# Mutating a nanobody against a bacterial metallopeptidase family protein

The target, a bacterial metallopeptidase family protein or one domain of it: MAATDFDQLVKRALKRIPAEFREIMQRENIAVVVLDWPDPQLVEEVLGDKTDLLYGLFTGIPLPDRQTQDMELPNIIHLFRGPLEQDFPAPGELEREVAITLFHEIGHFMGMDEETLEKRGYG

The starting nanobody: EVQLVESGGGLVQPGRSLTLSCAASGFTFFIITMGWYRQAPGKQRELVAAIVLEVTYYADSVKGRFTISRDNAKNSIYLQMNSLRPEDTALYYCAAAVGPTEYEDYWGQGTQVTVSS

Folding the sequences together gives this model.
């Protein structure tokens, strides 16, 4: 899929996210950035197996851990287009999985653990 | 042992350029974020530029003049500083963070940049 087509798919996926979470992203200036493929060593550290597919990664300071002091680095949700397109080649399914991925990473910003995210159907 | 080693500082005239380098060694894990901070005498340390995975960030005061780059094969970052001004005079530190949300800061010893006639 061309990069501009994927960017538009991401915009549609964002509309699938509950409005309260989109408001949090705006208020906290959370950027969404698209990358092609993650470094295999990063995948190993996050998932425990460098051959697994990593769809997204939040970087920054989660909301529960934020202090009143300024944080200089931005909050970013990274989406990995390569893994997503490989596992979800059908356009409708890709859009749904991008939305699930975004919601999962917003959960990380909010300080949710993996168990809570899975129980709520965001995993 | 984990180390960050800066180099490339010096005394230069206004309008000239310098390139800073920072080599990381002893890390056994992927370095998610690397960046440059600076501290002028009597001032707080401030972010100059950073790379988070492949995404670059710049302080407003250096945007358009400074360029950060990263060489994963050499485990190094660079700061190309163009059109230097006296207010860029500072001790420049390399920093690294390894967790996506676990904020562990690693810092170098710093390299001095002095911009003066």

The site included a largely hydrophobic strand surface (target L35, L57, F58, I76, H78), a helix (Q41, L42, E45, V46) and loops spanning T59 to P62 and Q69 to P74. Numbering is sequential along each chain, without an antibody scheme. Every structure and binding outcome here was computed, not measured.

Each variant was compared with its parent, the best design so far. Mutations always refer to the binder.

## V52I+Y57F+T101D

V52I+Y57F+T101D was strongly disfavored by the calculation. In CDR2, I52 lost target T59, while F57 added target L73 and I76. In CDR3, D101 gave up threonine's packing against target F58 and P62, and neighboring P100 lost its backbone hydrogen bond to target G60. No single mutation could be blamed.

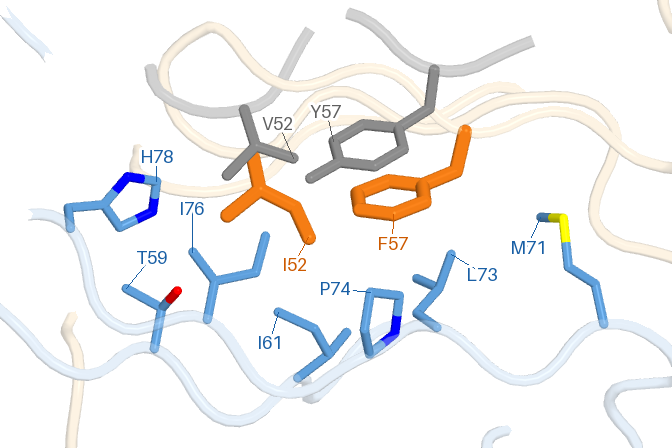
Y57F and V52I near target T59, P74 and I76, with old side chains gray, new ones orange and target residues blue. Dashes in these pictures mark polar contacts in a single prediction; some don't hold up in repeat predictions, and the text doesn't count them.

## F30S+V52T

F30S+V52T was expected to give a weaker binder. In CDR1, F30 had rested against target D39, Q41 and L42; serine traded that packing for another hydrogen bond to target E45. T52 kept target T59 but lost I76, and the binder shifted.

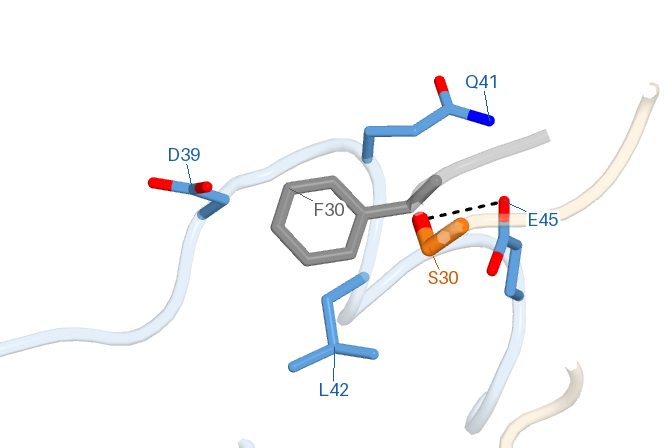
F30S beside target D39, Q41, L42 and E45.

## V52Y

V52Y was predicted to be very harmful. Valine had fitted against target T59 and I76, whereas the tyrosine variant could not be placed reliably. The ring was probably too large for this space.

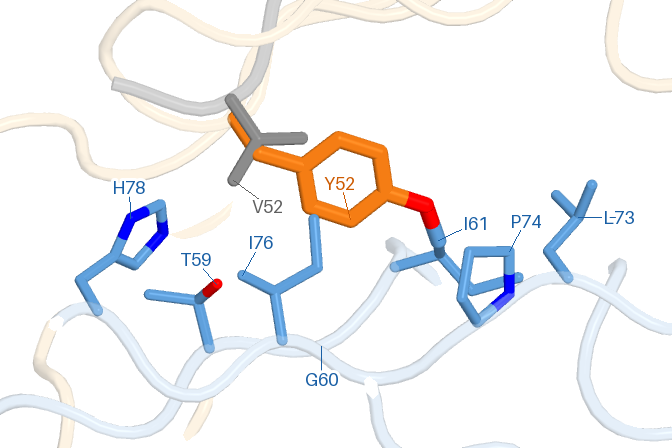
V52Y near target T59, P74 and I76.

## L53V+E54M

The calculation strongly disfavored L53V+E54M in CDR2. L53 had reached target L35, L42 and H78, but the shorter valine retained only H78. M54 touched target L35 just as glutamate had, making lost leucine packing the likelier cause.

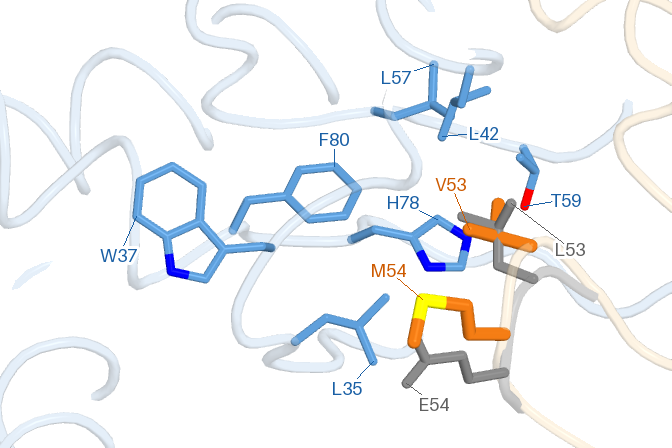
L53V and E54M near target L35, L42 and H78.

## F30W

F30W was expected to bind much more weakly. Tryptophan still covered target D39, Q41 and L42, but the binder moved and the backbone hydrogen bond to target E45 disappeared. The extra bulk may have displaced CDR1.

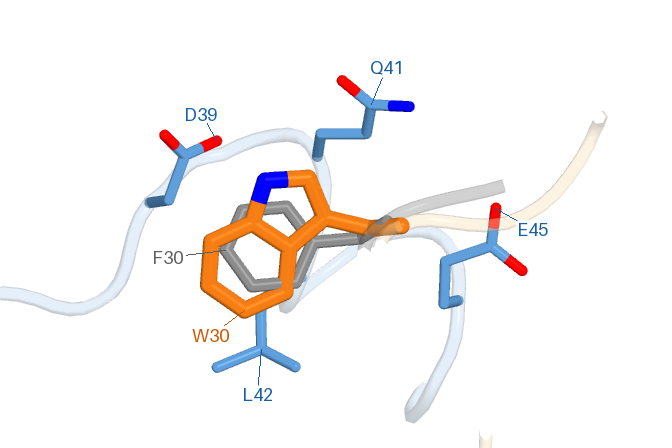
F30W beside target D39, Q41, L42 and E45.

## F30K

F30K was predicted to be harmful. Lysine formed a salt bridge with target D39 and kept the backbone bond to E45, but lost target L42 as the pose shifted. An exposed ion pair competes with water and may have contributed little.

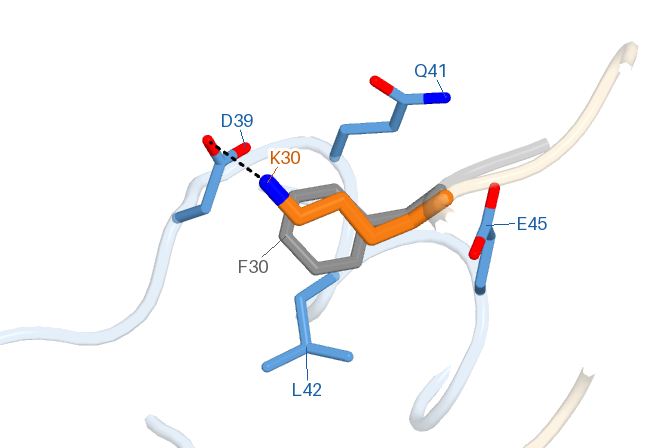
F30K beside target D39, Q41, L42 and E45.

## L53Y

L53Y was heavily disfavored by the calculation. Tyrosine kept leucine's partners and added packing and a hydrogen bond at target D39. These contacts did not explain the result, though accommodating a rigid, polar-tipped ring may have been costly.

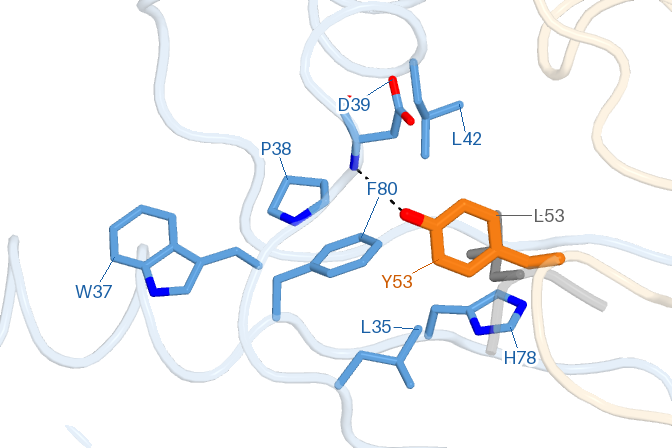
L53Y among target L35, D39, L42 and H78.

## T28Y+F30L+P100A

Weaker binding was predicted for T28Y+F30L+P100A. CDR1 position 28 stayed peripheral, L30 lost target D39, and A100 gave up proline's packing on target L57 and backbone bond to G60. The binder shifted, and new contacts with target M71 and E72 apparently did not compensate.

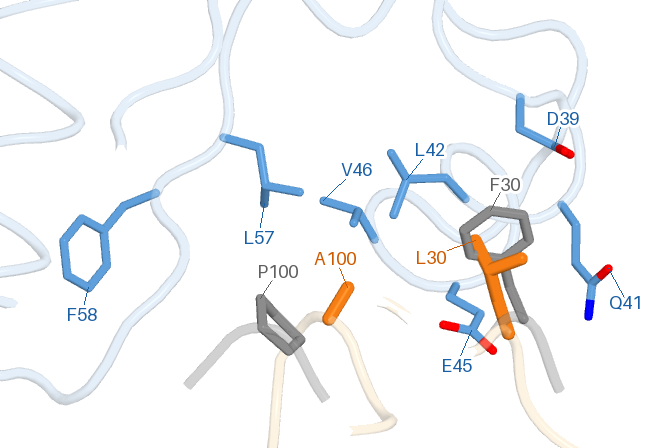
F30L and P100A near target D39, L42, E45 and L57.

## Y57V+P100H

Y57V+P100H was predicted to be harmless but offered no gain, so the starting design remained the parent. V57 only grazed target P74, where tyrosine had packed. H100 exchanged target L57 and G60 for V46, and binder I32 reached target T59, perhaps balancing the losses.

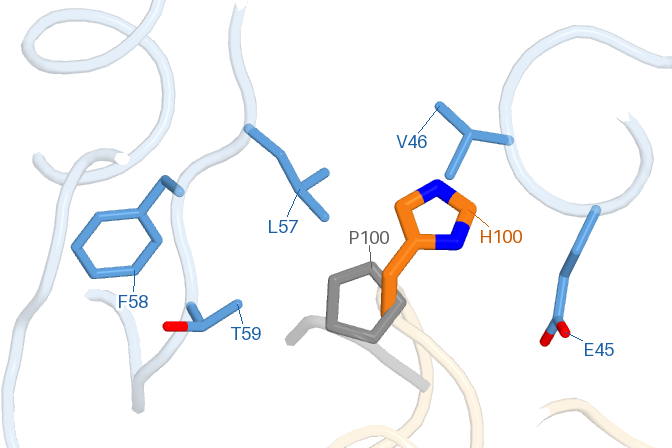
P100H near target V46, L57 and F58.

## F29S

F29S, in CDR1, was favored by the calculation and became the parent. Both side chains merely brushed target Q41 and E45, suggesting an indirect effect. As the binder shifted, framework Y37 met target M71 and hydrogen-bonded to the E72 backbone, while binder Y103 bonded to the target G60 backbone. Binder L47 lost target L73.

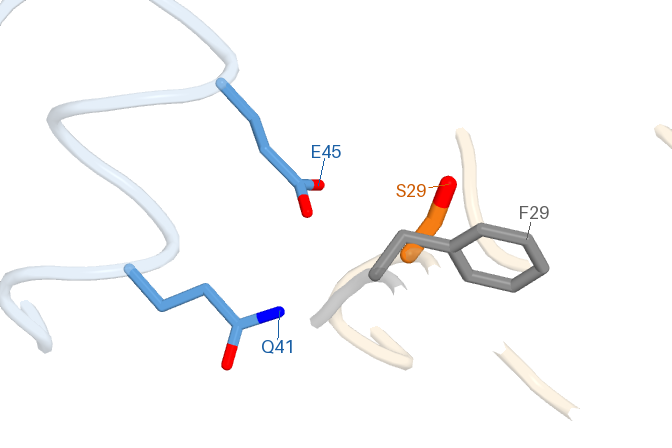
F29S near target Q41 and E45.

## F30S

F30S alone left predicted binding about the same and was not kept. Serine again replaced ring packing with an extra hydrogen bond to target E45, and binder T28 gained a backbone bond to target Q41. In this parent, polar contacts could apparently stand in for the ring.

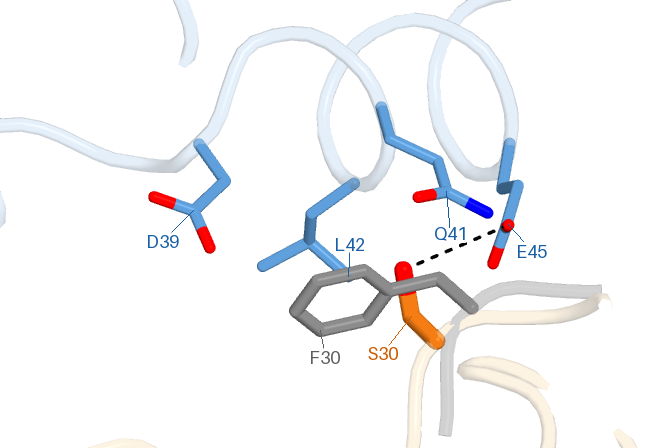
F30S beside target D39, Q41, L42 and E45.

## T101D

On its own, T101D was expected to weaken binding. Packing against target F58 and P62 vanished, as did the bond from binder P100 to target G60. Aspartate lacks threonine's methyl group, and its charge probably suited this nonpolar patch on an acidic target poorly.

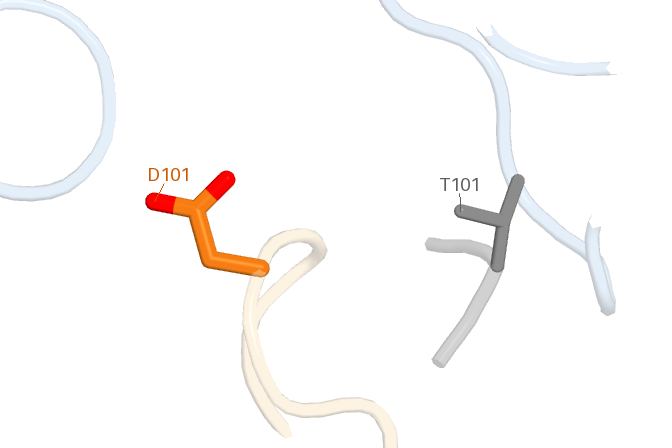
T101D, with the old binder laid onto the new pose and no target residue close enough to draw.

## T33V+G99Y

T33V+G99Y was predicted to be helpful, and both mutations were carried forward. In CDR1, replacing threonine's hydroxyl with a methyl kept target L73 and added hydrophobic M71. In CDR3, Y99 lay against target E45, V46 and L57, where glycine had made no lasting contact. Either mutation could have outweighed the contacts lost by binder P100 and T101, and the approach of binder E102 to the like-charged target D65.

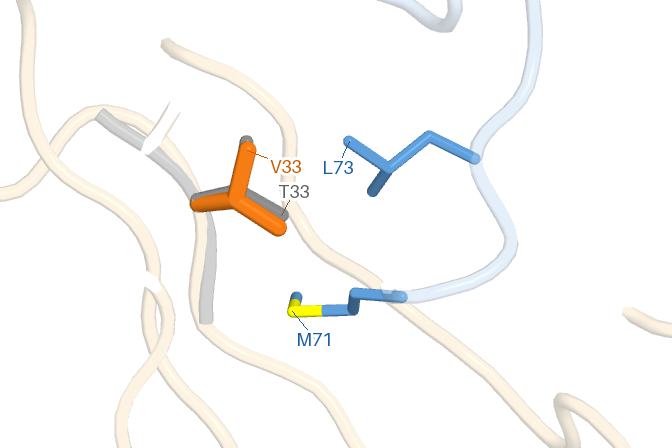
T33V beside target M71 and L73.

## T101R

The calculation disfavored T101R. T101 had no stable partner in this parent, while arginine reached target I61 and bonded to the T59 backbone. However, hydrogen bonds from binder T28 to target Q41 and binder Y37 to target E72 were lost, suggesting that the long side chain disturbed the wider fit.

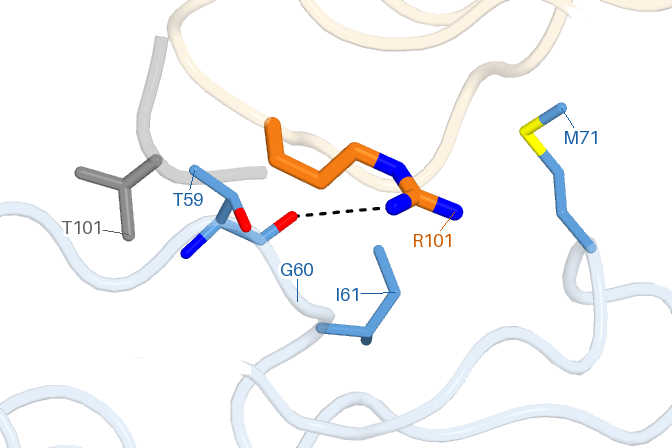
T101R near target T59, G60 and I61.

## Y103F

Y103F, in CDR3, was predicted to be neutral and was not retained. Neither ring engaged the target consistently in this background, so removing the hydroxyl presumably cost little.

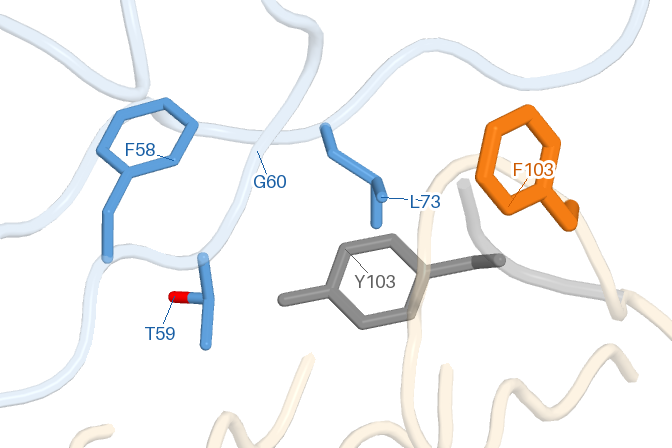
Y103F near target T59, G60 and L73.

## S29H+Y57F+Y99V

The S29H+Y57F+Y99V variant was expected to be a weaker binder. H29 gained target E45 and F57 added target I76, but V99 lost all of tyrosine's packing. That loss may have mattered, as may replacing the previously helpful S29.

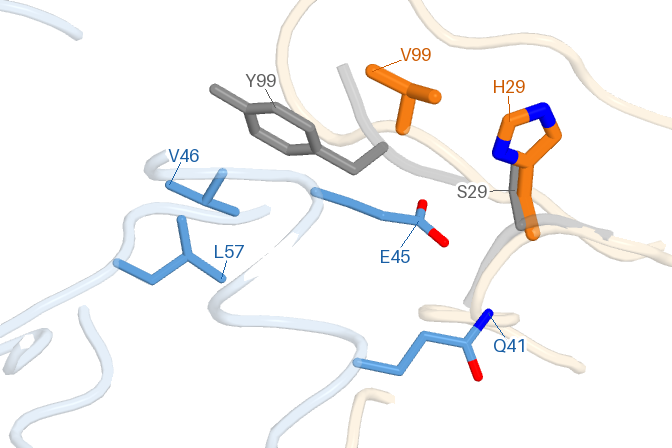
Y99V and S29H near target Q41, E45, V46 and L57.

## F30S+V52I+E102P

The calculation favored F30S+V52I+E102P, which became the parent. S30 held target E45 through both backbone and side chain while still touching L42. I52 kept target T59 and exchanged I76 for P74. P102 removed a negative charge near target D65 and may have stiffened CDR3, where T101 regained target P62 and Y103 bonded to the target G60 backbone. Relief of repulsion was a plausible cause, but E102P was never tested alone.

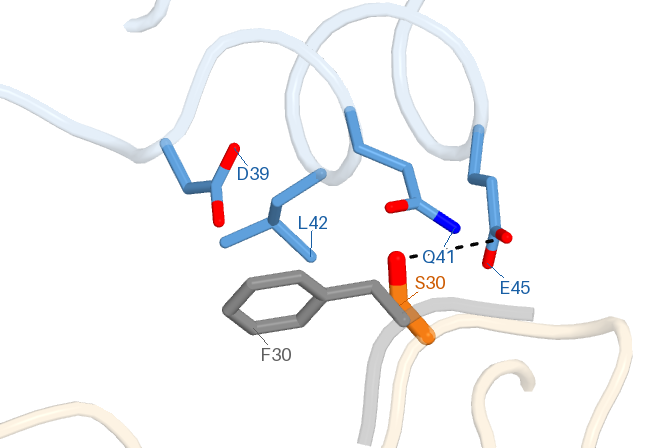
F30S beside target D39, Q41, L42 and E45.

## S30F+Y99G

The double reversion S30F+Y99G made little predicted difference and was not kept. F30 recovered target D39 and Q41, while G99 lost target E45 and V46. Either the changes offset each other along the helix, or neither mattered much here.

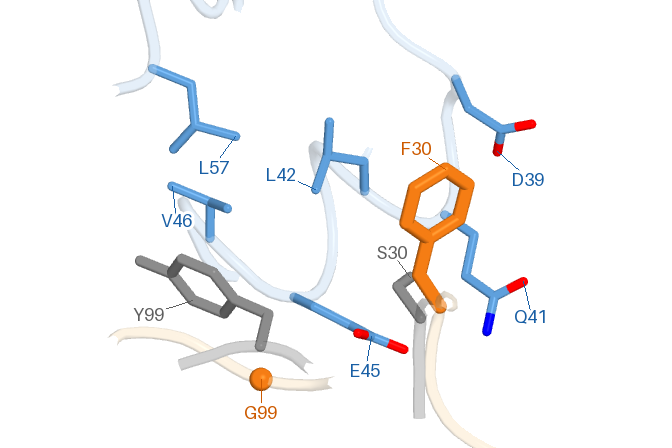
S30F and Y99G near target D39, Q41, E45 and V46.

## The final design

The best design carried F29S+F30S+T33V+V52I+G99Y+E102P and was expected to be a much stronger binder than the starting nanobody, with a confidently modelled interface.

Its sequence: EVQLVESGGGLVQPGRSLTLSCAASGFTSSIIVMGWYRQAPGKQRELVAAIILEVTYYADSVKGRFTISRDNAKNSIYLQMNSLRPEDTALYYCAAAVYPTPYEDYWGQGTQVTVSS

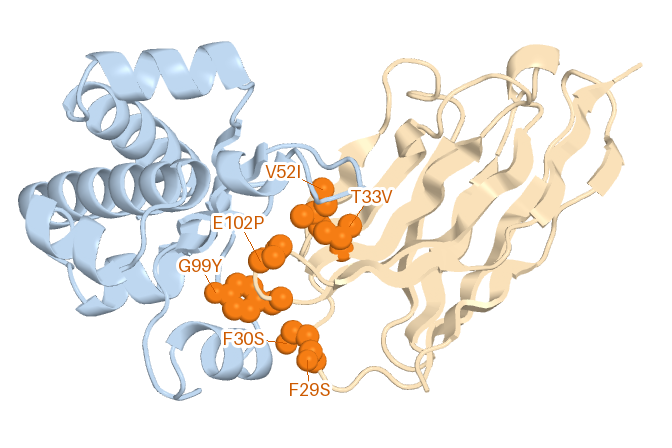
The final complex, with the target pale blue, the binder pale orange and side chains that differ from the start as orange spheres.

## What this target wants from a binder

In CDR2, the predictions favored moderate aliphatic side chains: valine or isoleucine at 52 against target T59, and leucine at 53 against target L35 and H78. Tyrosine at either position was strongly disfavored.

Along the target helix, they favored serine over phenylalanine at binder position 29, and accepted serine or phenylalanine at 30, with the backbone bonded to target E45. Tryptophan and lysine at 30 were disfavored. Binder Y99 also covered this helix but was dispensable when F30 returned.

The target loops carried much of the remaining interface. Binder Y37, A97, D105 and W107 surrounded target M71, binder V33 and Y103 met target L73, and Y37 and Y103 hydrogen-bonded to the target backbone. Here the predictions favored threonine over aspartate or arginine at binder position 101 and, within combined mutations, a small hydrophobe at 33 and proline at 102, which avoided placing an acid beside target D65.